# Reading a nanobody interface on competence damage-inducible protein A

A lone tyrosine near the end of a helix is the only aromatic residue in this binding site, which is otherwise a mixture of aliphatic, polar and charged side chains. The site belongs to competence damage-inducible protein A from Gammaproteobacteria, and the binder is a nanobody. All structures and outcomes here are computed, not measured.

Target sequence, possibly one domain of the protein: MKTDLTAQTLQLSKTLGTLLANAGERVTFAESCTGGSLAQAVTEIPGSSGWFDLGLVTYSNAMKQSLLGVSKGLLERHGAVSESVVVAMARGALAASGATLAAATSGIAGPDGGTDQKPVGTVCFAWGAAGDLRSSTQLFNGDRGEVRVQATNYALRVLLDYLQQKYRSTTV

Starting nanobody: QLQLVESGGGLVQAGGSMRLSCAASGSNFLDNMGWHRQAPGKQRELVAAIIGGVTAYDDSVKGRFTISRDNTKNTVYLQMNSLKVEDTAVYYCARFDFLSPDGYYWGQGTQVTVSS

Predicted structure:
């Protein structure tokens, strides 16, 4: 079966929502470059209010600081597109929502804004529970829309992988 | 190489029961397996899954359908009770590989038809 990025988003969102509901987990998002696409993806699923309460789109450094508690020092040292900043964003979203899981995104969707060290298509991710946040940096090909959809899908996939690992250790 | 083969579909009257089987070859672990269905003109939707040992069900089938597995036979089952006409669909077995961009492996499907 050929993969369609949008069809993939719907499938991942449904799988995540079904698992969250059955496991009693709640998810929150702190989005920058994805622009609300994670929140849109999960709220497409009927009944999502049972496991999703809050997504924050902090599209400026000022809002990352004031709403998510990202320190000015982190932003100055590493820039908004960095693993340290997305971890702080995810931590802030967990604190704001009381959710059990978070994902955060910050990246350069293009067409402008890239550097030699962080080219267009670079997206940083954080995900997991409070005290156990993971992070990764990915480089996606394609235009702005394709980068944003791929980033949305990656965030959903790492949340699913996190939950799979969490519950594997509790089942024999 | 992972291969998934569904069986057990067919025609059944509303209110009846049916058991689907999915034989998996090429893997010793059945911890990320599920059943999806696709009715005519609709998108494929998740019905039931075992993800990391957690069983999860779509609300439309909860209490009526049961997913289970037998690791010694490399087989995943879907027991479907109290079947309704709206359960009519092609049912697909799936394996989830969440870290892959093409992260689902599908069987070819088995038709389930529920008549009134």
């Amino acid at each position: 079966m050929k993969t369609d990025l949008t069809a993939q988003t719907l499938q991942l969102s449904k799988t995540l929502g079904t698992l969250l509901a059955n496991a009693g987990e709640r998810v929150t998002f702190a989005e920058s470059c994805t622009g609300g696409s994670l929140a849109q993806a999960v709220t497409e699923i009927p009944g999502s209010s049972g496991w999703f309460d809050l997504g924050l789109v902090t599209y400026s450094n000022a809002m990352k600081q004031s709403l998510l508690g990202v320190s000015k020092g982190l932003l100055e040292r590493h820039g908004a597109v960095s693993e340290s900043v997305v971890v702080a964003m995810a931590r802030g979203a967990l604190a704001a929502s009381g959710a059990t899981l978070a994902a955060a995104t910050s990246g350069i969707a293009g067409p402008d804004g890239g550097t030699d060290q962080k080219p267009v298509g670079t997206v940083c991710f954080a995900w997991g529970a409070a005290g156990d946040l993971r992070s990764s940096t990915q480089l996606f090909n394609g235009d702005r829309g394709e980068v944003r959809v791929q980033a949305t899908n990656y965030a959903l996939r790492v949340l699913l992988d996190y939950l799979q690992q969490k519950y594997r250790s509790t089942t024999v | 190489q992972l291969q998934l083969v569904e069986s057990g579909g067919g025609l059944v009257q509303a209110g009846g029961s049916m058991r689907l089987s999915c034989a998996a070859s090429g893997s010793n672990f059945l911890d990320n397996m599920g059943w999806h269905r696709q009715a005519p003109g609709k998108q494929r939707e998740l019905v039931a899954a075992i993800i990391g040992g957690v069983t999860a069900y779509d609300d439309s089938v909860k209490g009526r359908f049961t997913i289970s597995r037998d690791n010694t036979k490399n087989t995943v089952y879907l027991q479907m009770n109290s079947l309704k006409v709206e359960d009519t669909a092609v049912y697909y077995c799936a394996r989830f590989d969440f870290l892959s961009p093409d992260g689902y492996y599908w069987g070819q499907g088995t038709q389930v038809t529920v008549s009134s």

Numbering runs sequentially along each chain and follows no antibody scheme. The site spans two helical stretches of the target, Gln8 to Ala23 and Arg157 to Tyr167, with Arg168 in the loop beyond. The nanobody meets them with its three variable loops (CDR1, CDR2 and CDR3) and part of its framework. Each variant is built from and compared with the incumbent, the best design so far.

## 1. Valine 54 to leucine

With CDR2 valine 54 changed to leucine, the modelled interface improves. Valine rests against target Leu19 and Tyr167. Leucine keeps both partners and also reaches Asn22 and Ala23, so its extra carbon probably fills the space between the helices better. Elsewhere, binder Asp31 loses its salt bridge to target Arg168, and binder Tyr104 its hydrogen bond to target Thr15. The variant nonetheless becomes the incumbent.

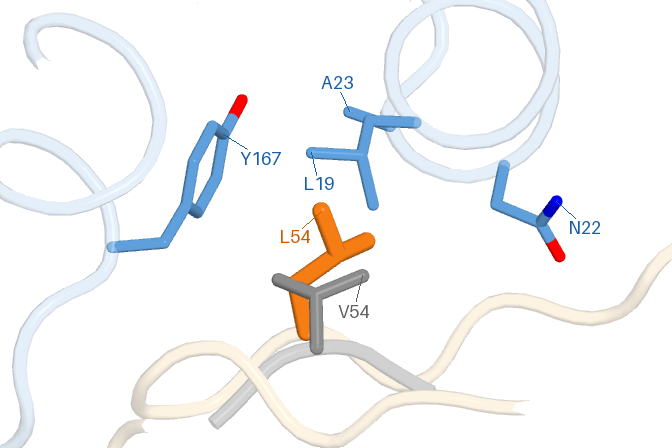
Valine 54 (old side chain, gray) to leucine (new, orange), with target Leu19, Asn22, Ala23 and Tyr167 in blue. In every panel, a dashed line is a polar contact in that particular model; some don't hold up in repeat predictions, and the text doesn't count them.

## 2. Isoleucine 51 to tyrosine

Changing isoleucine 51 to tyrosine in CDR2 is predicted to be severely damaging. Isoleucine spans the helices, touching target Leu19 and Gln164, whereas the variant cannot be placed reliably on the target. The rigid ring may be too large for this space. Ile51 stays.

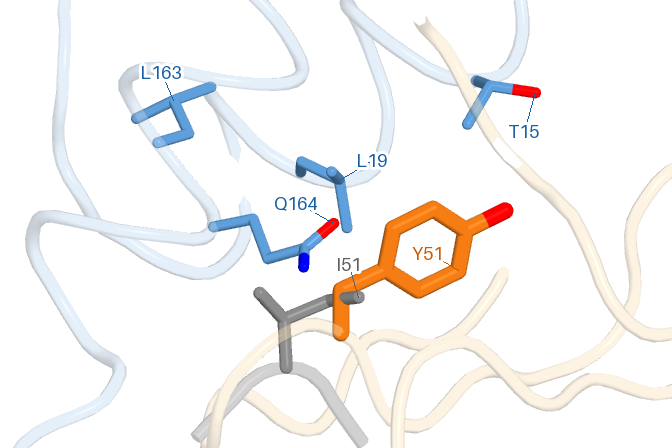
Isoleucine 51 to tyrosine, beside target Thr15, Leu19, Leu163 and Gln164.

## 3. Aspartate 31 to tyrosine

In CDR1, aspartate 31 to tyrosine leaves the modelled interface about as good as before. Aspartate only grazes target Arg168 and Ser169, while tyrosine lies against Arg168 and hydrogen-bonds to it. Binder Tyr104 also regains its bond to target Thr15. These gains may be cancelled as binder Leu54 leaves target Asn22 and binder Phe98 loses a backbone hydrogen bond with target Arg157. The incumbent stands.

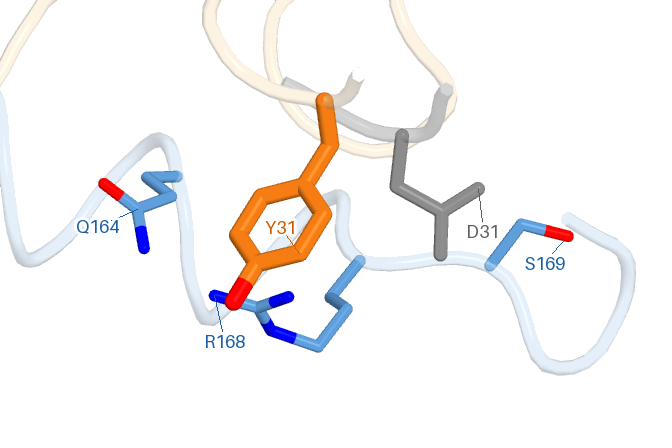
Aspartate 31 to tyrosine, near target Gln164, Arg168 and Ser169.

## 4. Asparagine 32 to glutamine, aspartate 58 to serine

Together, asparagine 32 to glutamine in CDR1 and aspartate 58 to serine in CDR2 are computed to be highly unfavorable. In the incumbent, binder Asn32 sits against target Gln164, and binder Asp58 just brushes target Thr18. The variant has no dependable pose to inspect. A longer glutamine could crowd the helix, but neither substitution can be blamed alone, and both are dropped.

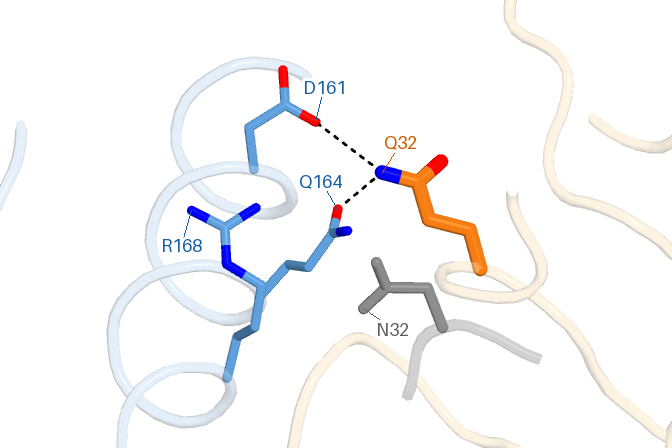
Asparagine 32 to glutamine, with target Asp161, Gln164 and Arg168.

## 5. Glycine 52 to glutamine

The modelled interface deteriorates on changing CDR2 glycine 52 to glutamine. Glycine scarcely meets target Tyr167, Arg168 and Ser169. Glutamine settles against target Gln164 and Arg168, and binder Gln43 picks up target Leu10. Added contacts do not explain the decline; perhaps the loop prefers glycine's backbone freedom. Gly52 is retained.

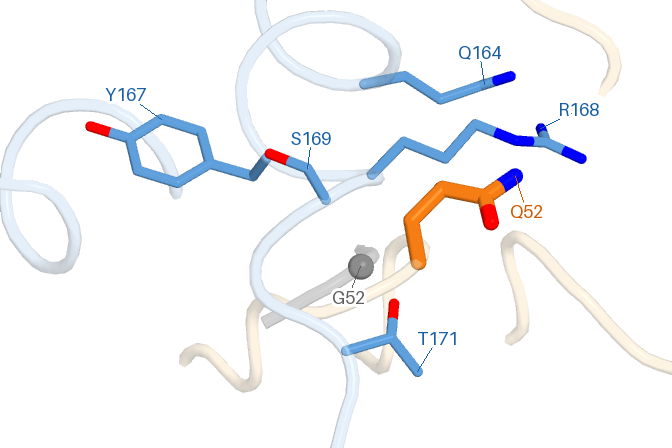
Glycine 52 to glutamine, among target Gln164, Tyr167, Arg168 and Ser169.

## 6. Phenylalanine 98 to aspartate

Phenylalanine 98 to aspartate, in CDR3, is predicted to be very damaging. The ring lies across target Leu160, Asp161 and Gln164, with a backbone hydrogen bond to Arg157. With aspartate, no trustworthy binding arrangement emerges. Losing nonpolar surface while bringing a negative charge near target Asp161 is a plausible cause, and the substitution is discarded.

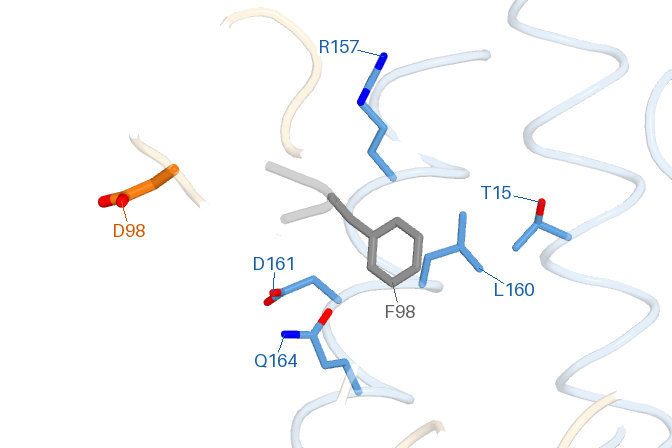
Phenylalanine 98 to aspartate, overlaid on the incumbent's pose, with target Arg157, Leu160, Asp161 and Gln164.

## 7. Phenylalanine 29 to serine, tyrosine 104 to phenylalanine

Pairing phenylalanine 29 to serine in CDR1 with tyrosine 104 to phenylalanine in CDR3 is computed to be favorable. Neither old residue has a persistent target contact in the incumbent. Ser29 has none either, but Phe104 now leans on target Gln11, while binder Asn32 loses target Gln164. Shedding the hydroxyl may help the ring settle, although the two effects cannot be separated. Both substitutions enter the incumbent.

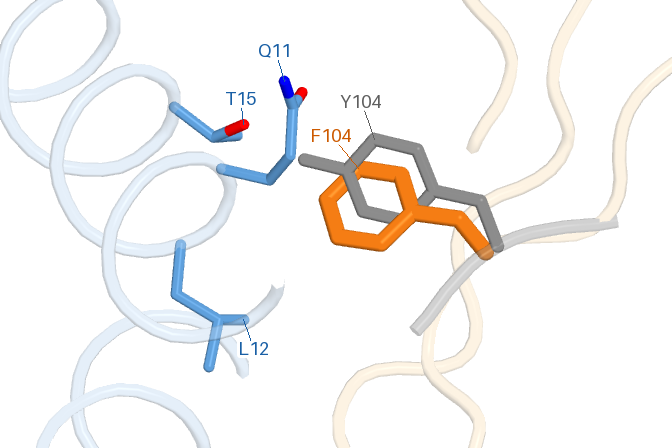
Tyrosine 104 to phenylalanine, with the old binder overlaid on the new pose, beside target Gln11, Leu12 and Thr15.

## 8. Proline 101 to aspartate

Proline 101 to aspartate in CDR3 is predicted to be tolerated, without clear gain. Either residue makes a backbone hydrogen bond to target Gln8, which suggests that the main chain matters more here than the side chain. The incumbent keeps proline.

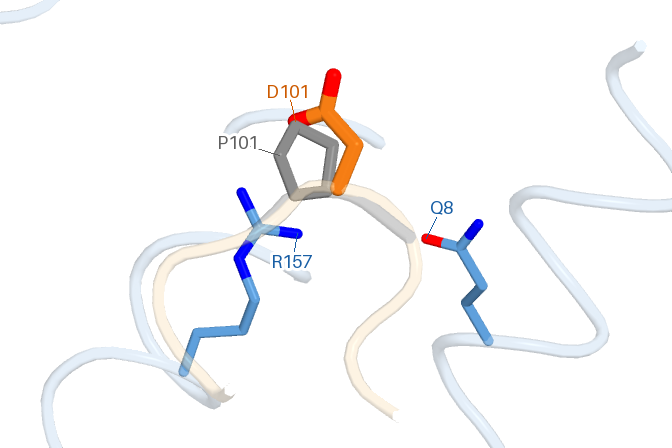
Proline 101 to aspartate, near target Gln8 and Arg157.

## 9. Tyrosine 57 to phenylalanine, phenylalanine 98 to arginine

When tyrosine 57 to phenylalanine in CDR2 accompanies phenylalanine 98 to arginine in CDR3, the modelled interface deteriorates. Position 57 keeps its backbone hydrogen bond to target Asn22. Binder Arg98 forms a salt bridge with target Asp161 but gives up phenylalanine's contacts with Thr15, Leu160 and Arg157. Despite some new packing elsewhere, binder Leu99 and Pro101 also lose their partners. Charge pairing seems a poor trade for nonpolar packing, though arginine is not tested alone. Neither substitution is kept.

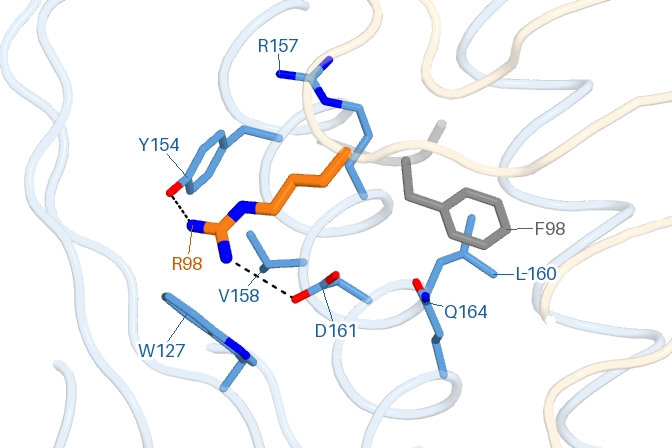
Phenylalanine 98 to arginine, facing target Arg157, Val158, Leu160 and Asp161.

## 10. Isoleucine 51 to glutamine, leucine 54 to isoleucine

Two CDR2 substitutions, isoleucine 51 to glutamine and leucine 54 to isoleucine, are computed to be strongly unfavorable together. The original pair covers target Leu19, Ala23, Gln164 and Tyr167, and the variant finds no convincing pose. A polar amide may suit this largely nonpolar patch badly, or branching nearer the backbone at position 54 may spoil the fit. The incumbent is unchanged.

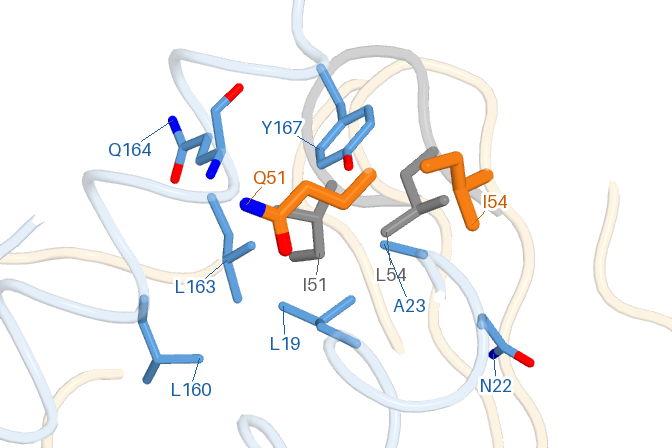
Isoleucine 51 to glutamine and leucine 54 to isoleucine, with target Leu19, Ala23, Gln164 and Tyr167.

## 11. Phenylalanine 98 to leucine

Changing CDR3 phenylalanine 98 to leucine is computed to be roughly neutral. Leucine keeps target Asp161 and exchanges Thr15 and Leu160 for packing against Arg157 and Val158. The backbone bond from position 98 to target Arg157 gives way to bonds from binder Ser100 and Pro101. Set beside aspartate and arginine, this suggests that nonpolar character matters more than aromaticity. Phe98 remains.

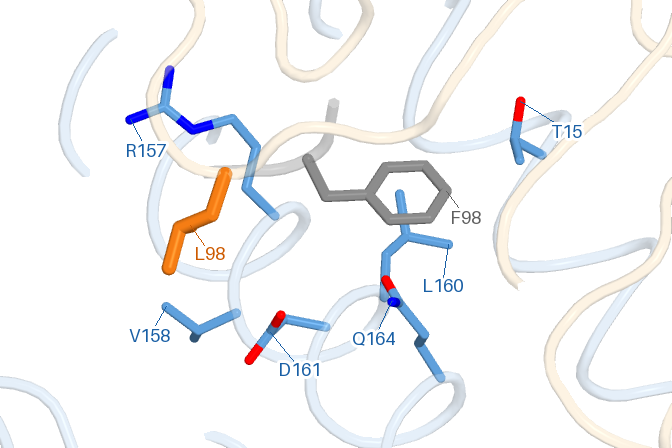
Phenylalanine 98 to leucine, with target Thr15, Arg157, Val158, Leu160 and Asp161.

## 12. Tyrosine 57 to histidine

Tyrosine 57 to histidine in CDR2 makes little difference to the predicted binding. The backbone hydrogen bond to target Asn22 disappears, leaving histidine only glancing contact with target Thr18 and Asn22. Neighboring binder Asp58 gains a salt bridge to target Lys14, which may compensate. Histidine is not carried forward.

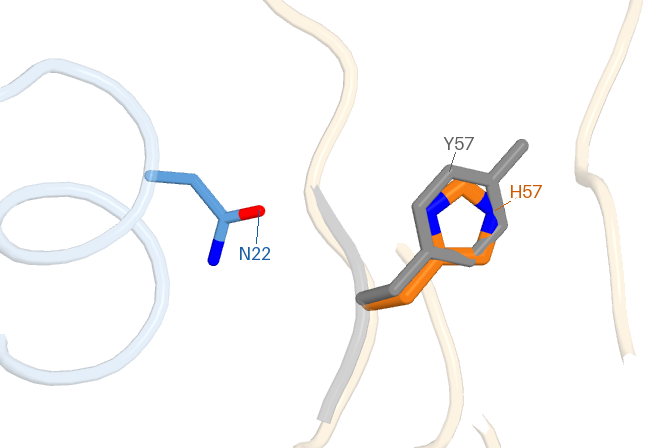
Tyrosine 57 to histidine, next to target Asn22.

## 13. Alanine 56 to histidine, leucine 99 to tyrosine

With alanine 56 to histidine in CDR2 and leucine 99 to tyrosine in CDR3, the modelled interface deteriorates sharply. The alanine nestles against target Leu19 and Asn22, and the leucine against target Asp161. The variant's placement is too uncertain to assign contacts. Both replacements add bulk, so crowding at either position is possible, and both are rejected.

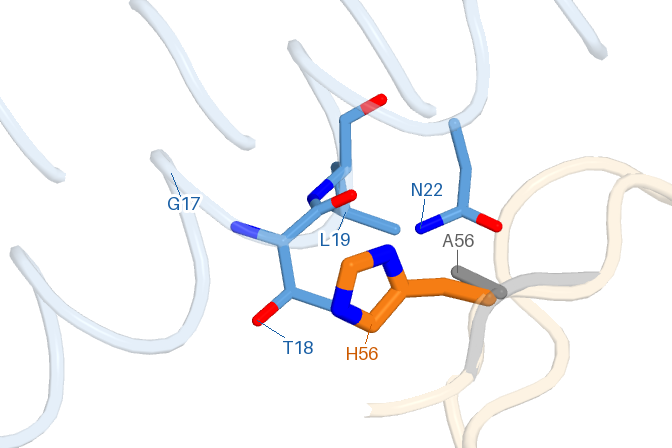
Alanine 56 to histidine, overlaid on the incumbent's pose, with target Thr18, Leu19 and Asn22.

## 14. Glycine 103 to proline

Glycine 103 to proline in CDR3 is predicted to be highly advantageous. Glycine has no lasting target contact, whereas proline touches target Leu12 on one helix and Arg157 on the other. Binder Phe98 gains packing against those same residues, and binder Ser100 adds a backbone hydrogen bond to Arg157, although binder Tyr57 loses its bond to target Asn22. Proline probably both fills a gap and stiffens the loop in a useful shape. This variant becomes the incumbent.

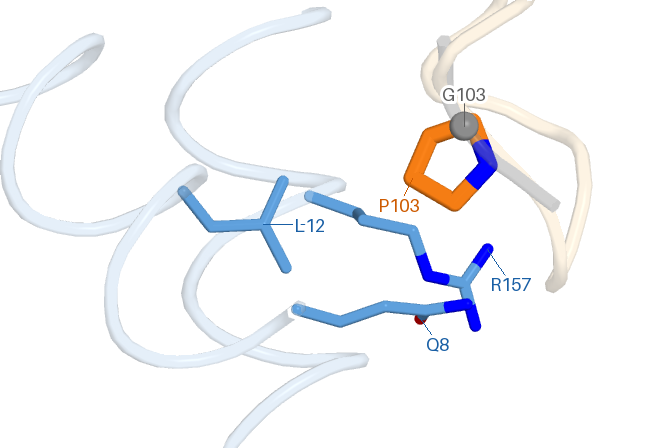
Glycine 103 to proline, with target Gln8, Leu12 and Arg157.

## 15. Alanine 56 to aspartate, aspartate 102 to glutamine

Combining alanine 56 to aspartate in CDR2 with aspartate 102 to glutamine in CDR3 is computed to be very unfavorable. Position 56 retains target Thr18 and Asn22 but loses Leu19, and binder Leu54 slips off target Ala23. Position 102 only skims target Gln8 in either form. The cost of putting a charge beside target Leu19 is the likelier explanation, though the pairing leaves this unproven. The incumbent holds.

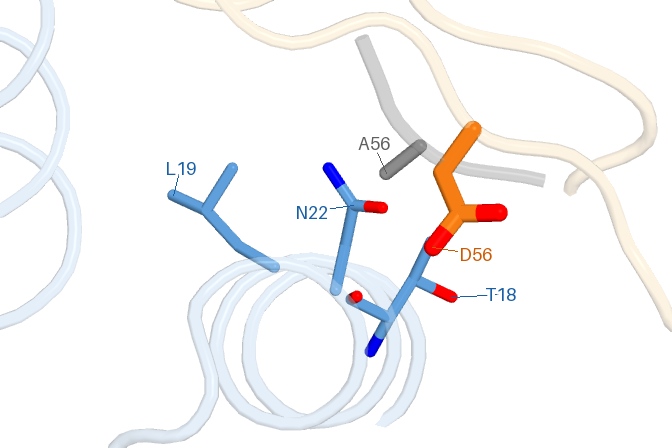
Alanine 56 to aspartate, beside target Thr18, Leu19 and Asn22.

## 16. Proline 103 to glutamate

On changing CDR3 proline 103 to glutamate, the modelled interface deteriorates greatly. Proline's packing against target Leu12 and Arg157 vanishes, and glutamate makes no stable contact, even with that arginine. Binder Phe98 also loses target Leu12, and binder Ala56 loses target Thr18 and Leu19. Since glycine and glutamate both fare much worse, proline's compact, constrained ring appears to be what counts. Pro103 stays.

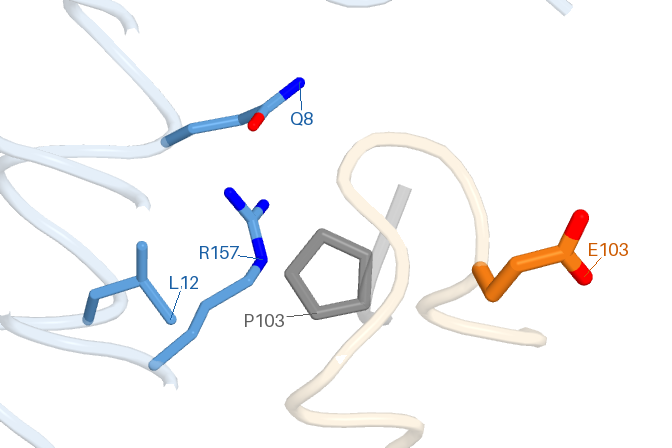
Proline 103 to glutamate, with target Gln8, Leu12 and Arg157.

## What this target wants from a binder

The best design is variant 14, whose modelled interface is far better than the starting one. It carries phenylalanine 29 to serine, valine 54 to leucine, glycine 103 to proline and tyrosine 104 to phenylalanine.

Final nanobody: QLQLVESGGGLVQAGGSMRLSCAASGSNSLDNMGWHRQAPGKQRELVAAIIGGLTAYDDSVKGRFTISRDNTKNTVYLQMNSLKVEDTAVYYCARFDFLSPDPFYWGQGTQVTVSS

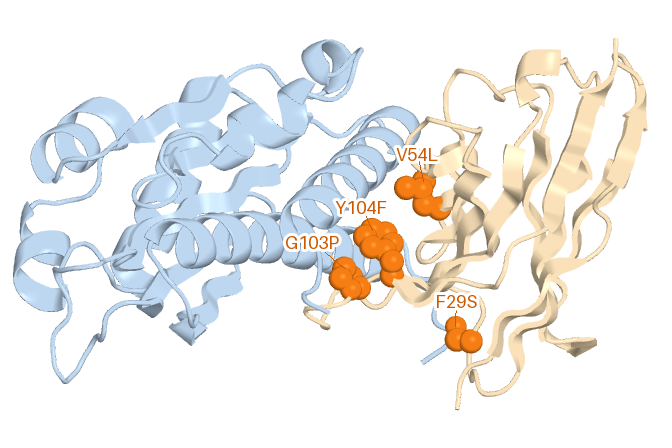
The final complex, with the target pale blue, the binder pale orange and side chains that differ from the start as orange spheres.

The predictions favor two nonpolar clusters that bridge the target's helices. In CDR2, aliphatic Ile51 and Leu54 and small Ala56 surround target Leu19, with Leu54 extending to target Ala23 and Tyr167. In CDR3, proline at 103 and phenylalanine at 98 cover target Leu12 and Arg157, while Phe104 rests on target Gln11 and Leu12. Leucine is tolerated at 98, at least with glycine at 103.

Polar contacts surround these clusters, including binder Asp58 with target Lys14 and framework His36 and Arg44 with target Gln11. Binder positions 31, 57 and 101 accept the single substitutions tried, without predicted benefit.

The predictions disfavor a large ring at 51, glutamine in place of Gly52, aspartate at 98 and glutamate at 103. Paired substitutions warn, less directly, against polarity at 51, bulk or charge at 56, arginine at 98, and changing Asn32 and Asp58 together. Overall, they reward close nonpolar fit more consistently than an added hydrogen bond or salt bridge.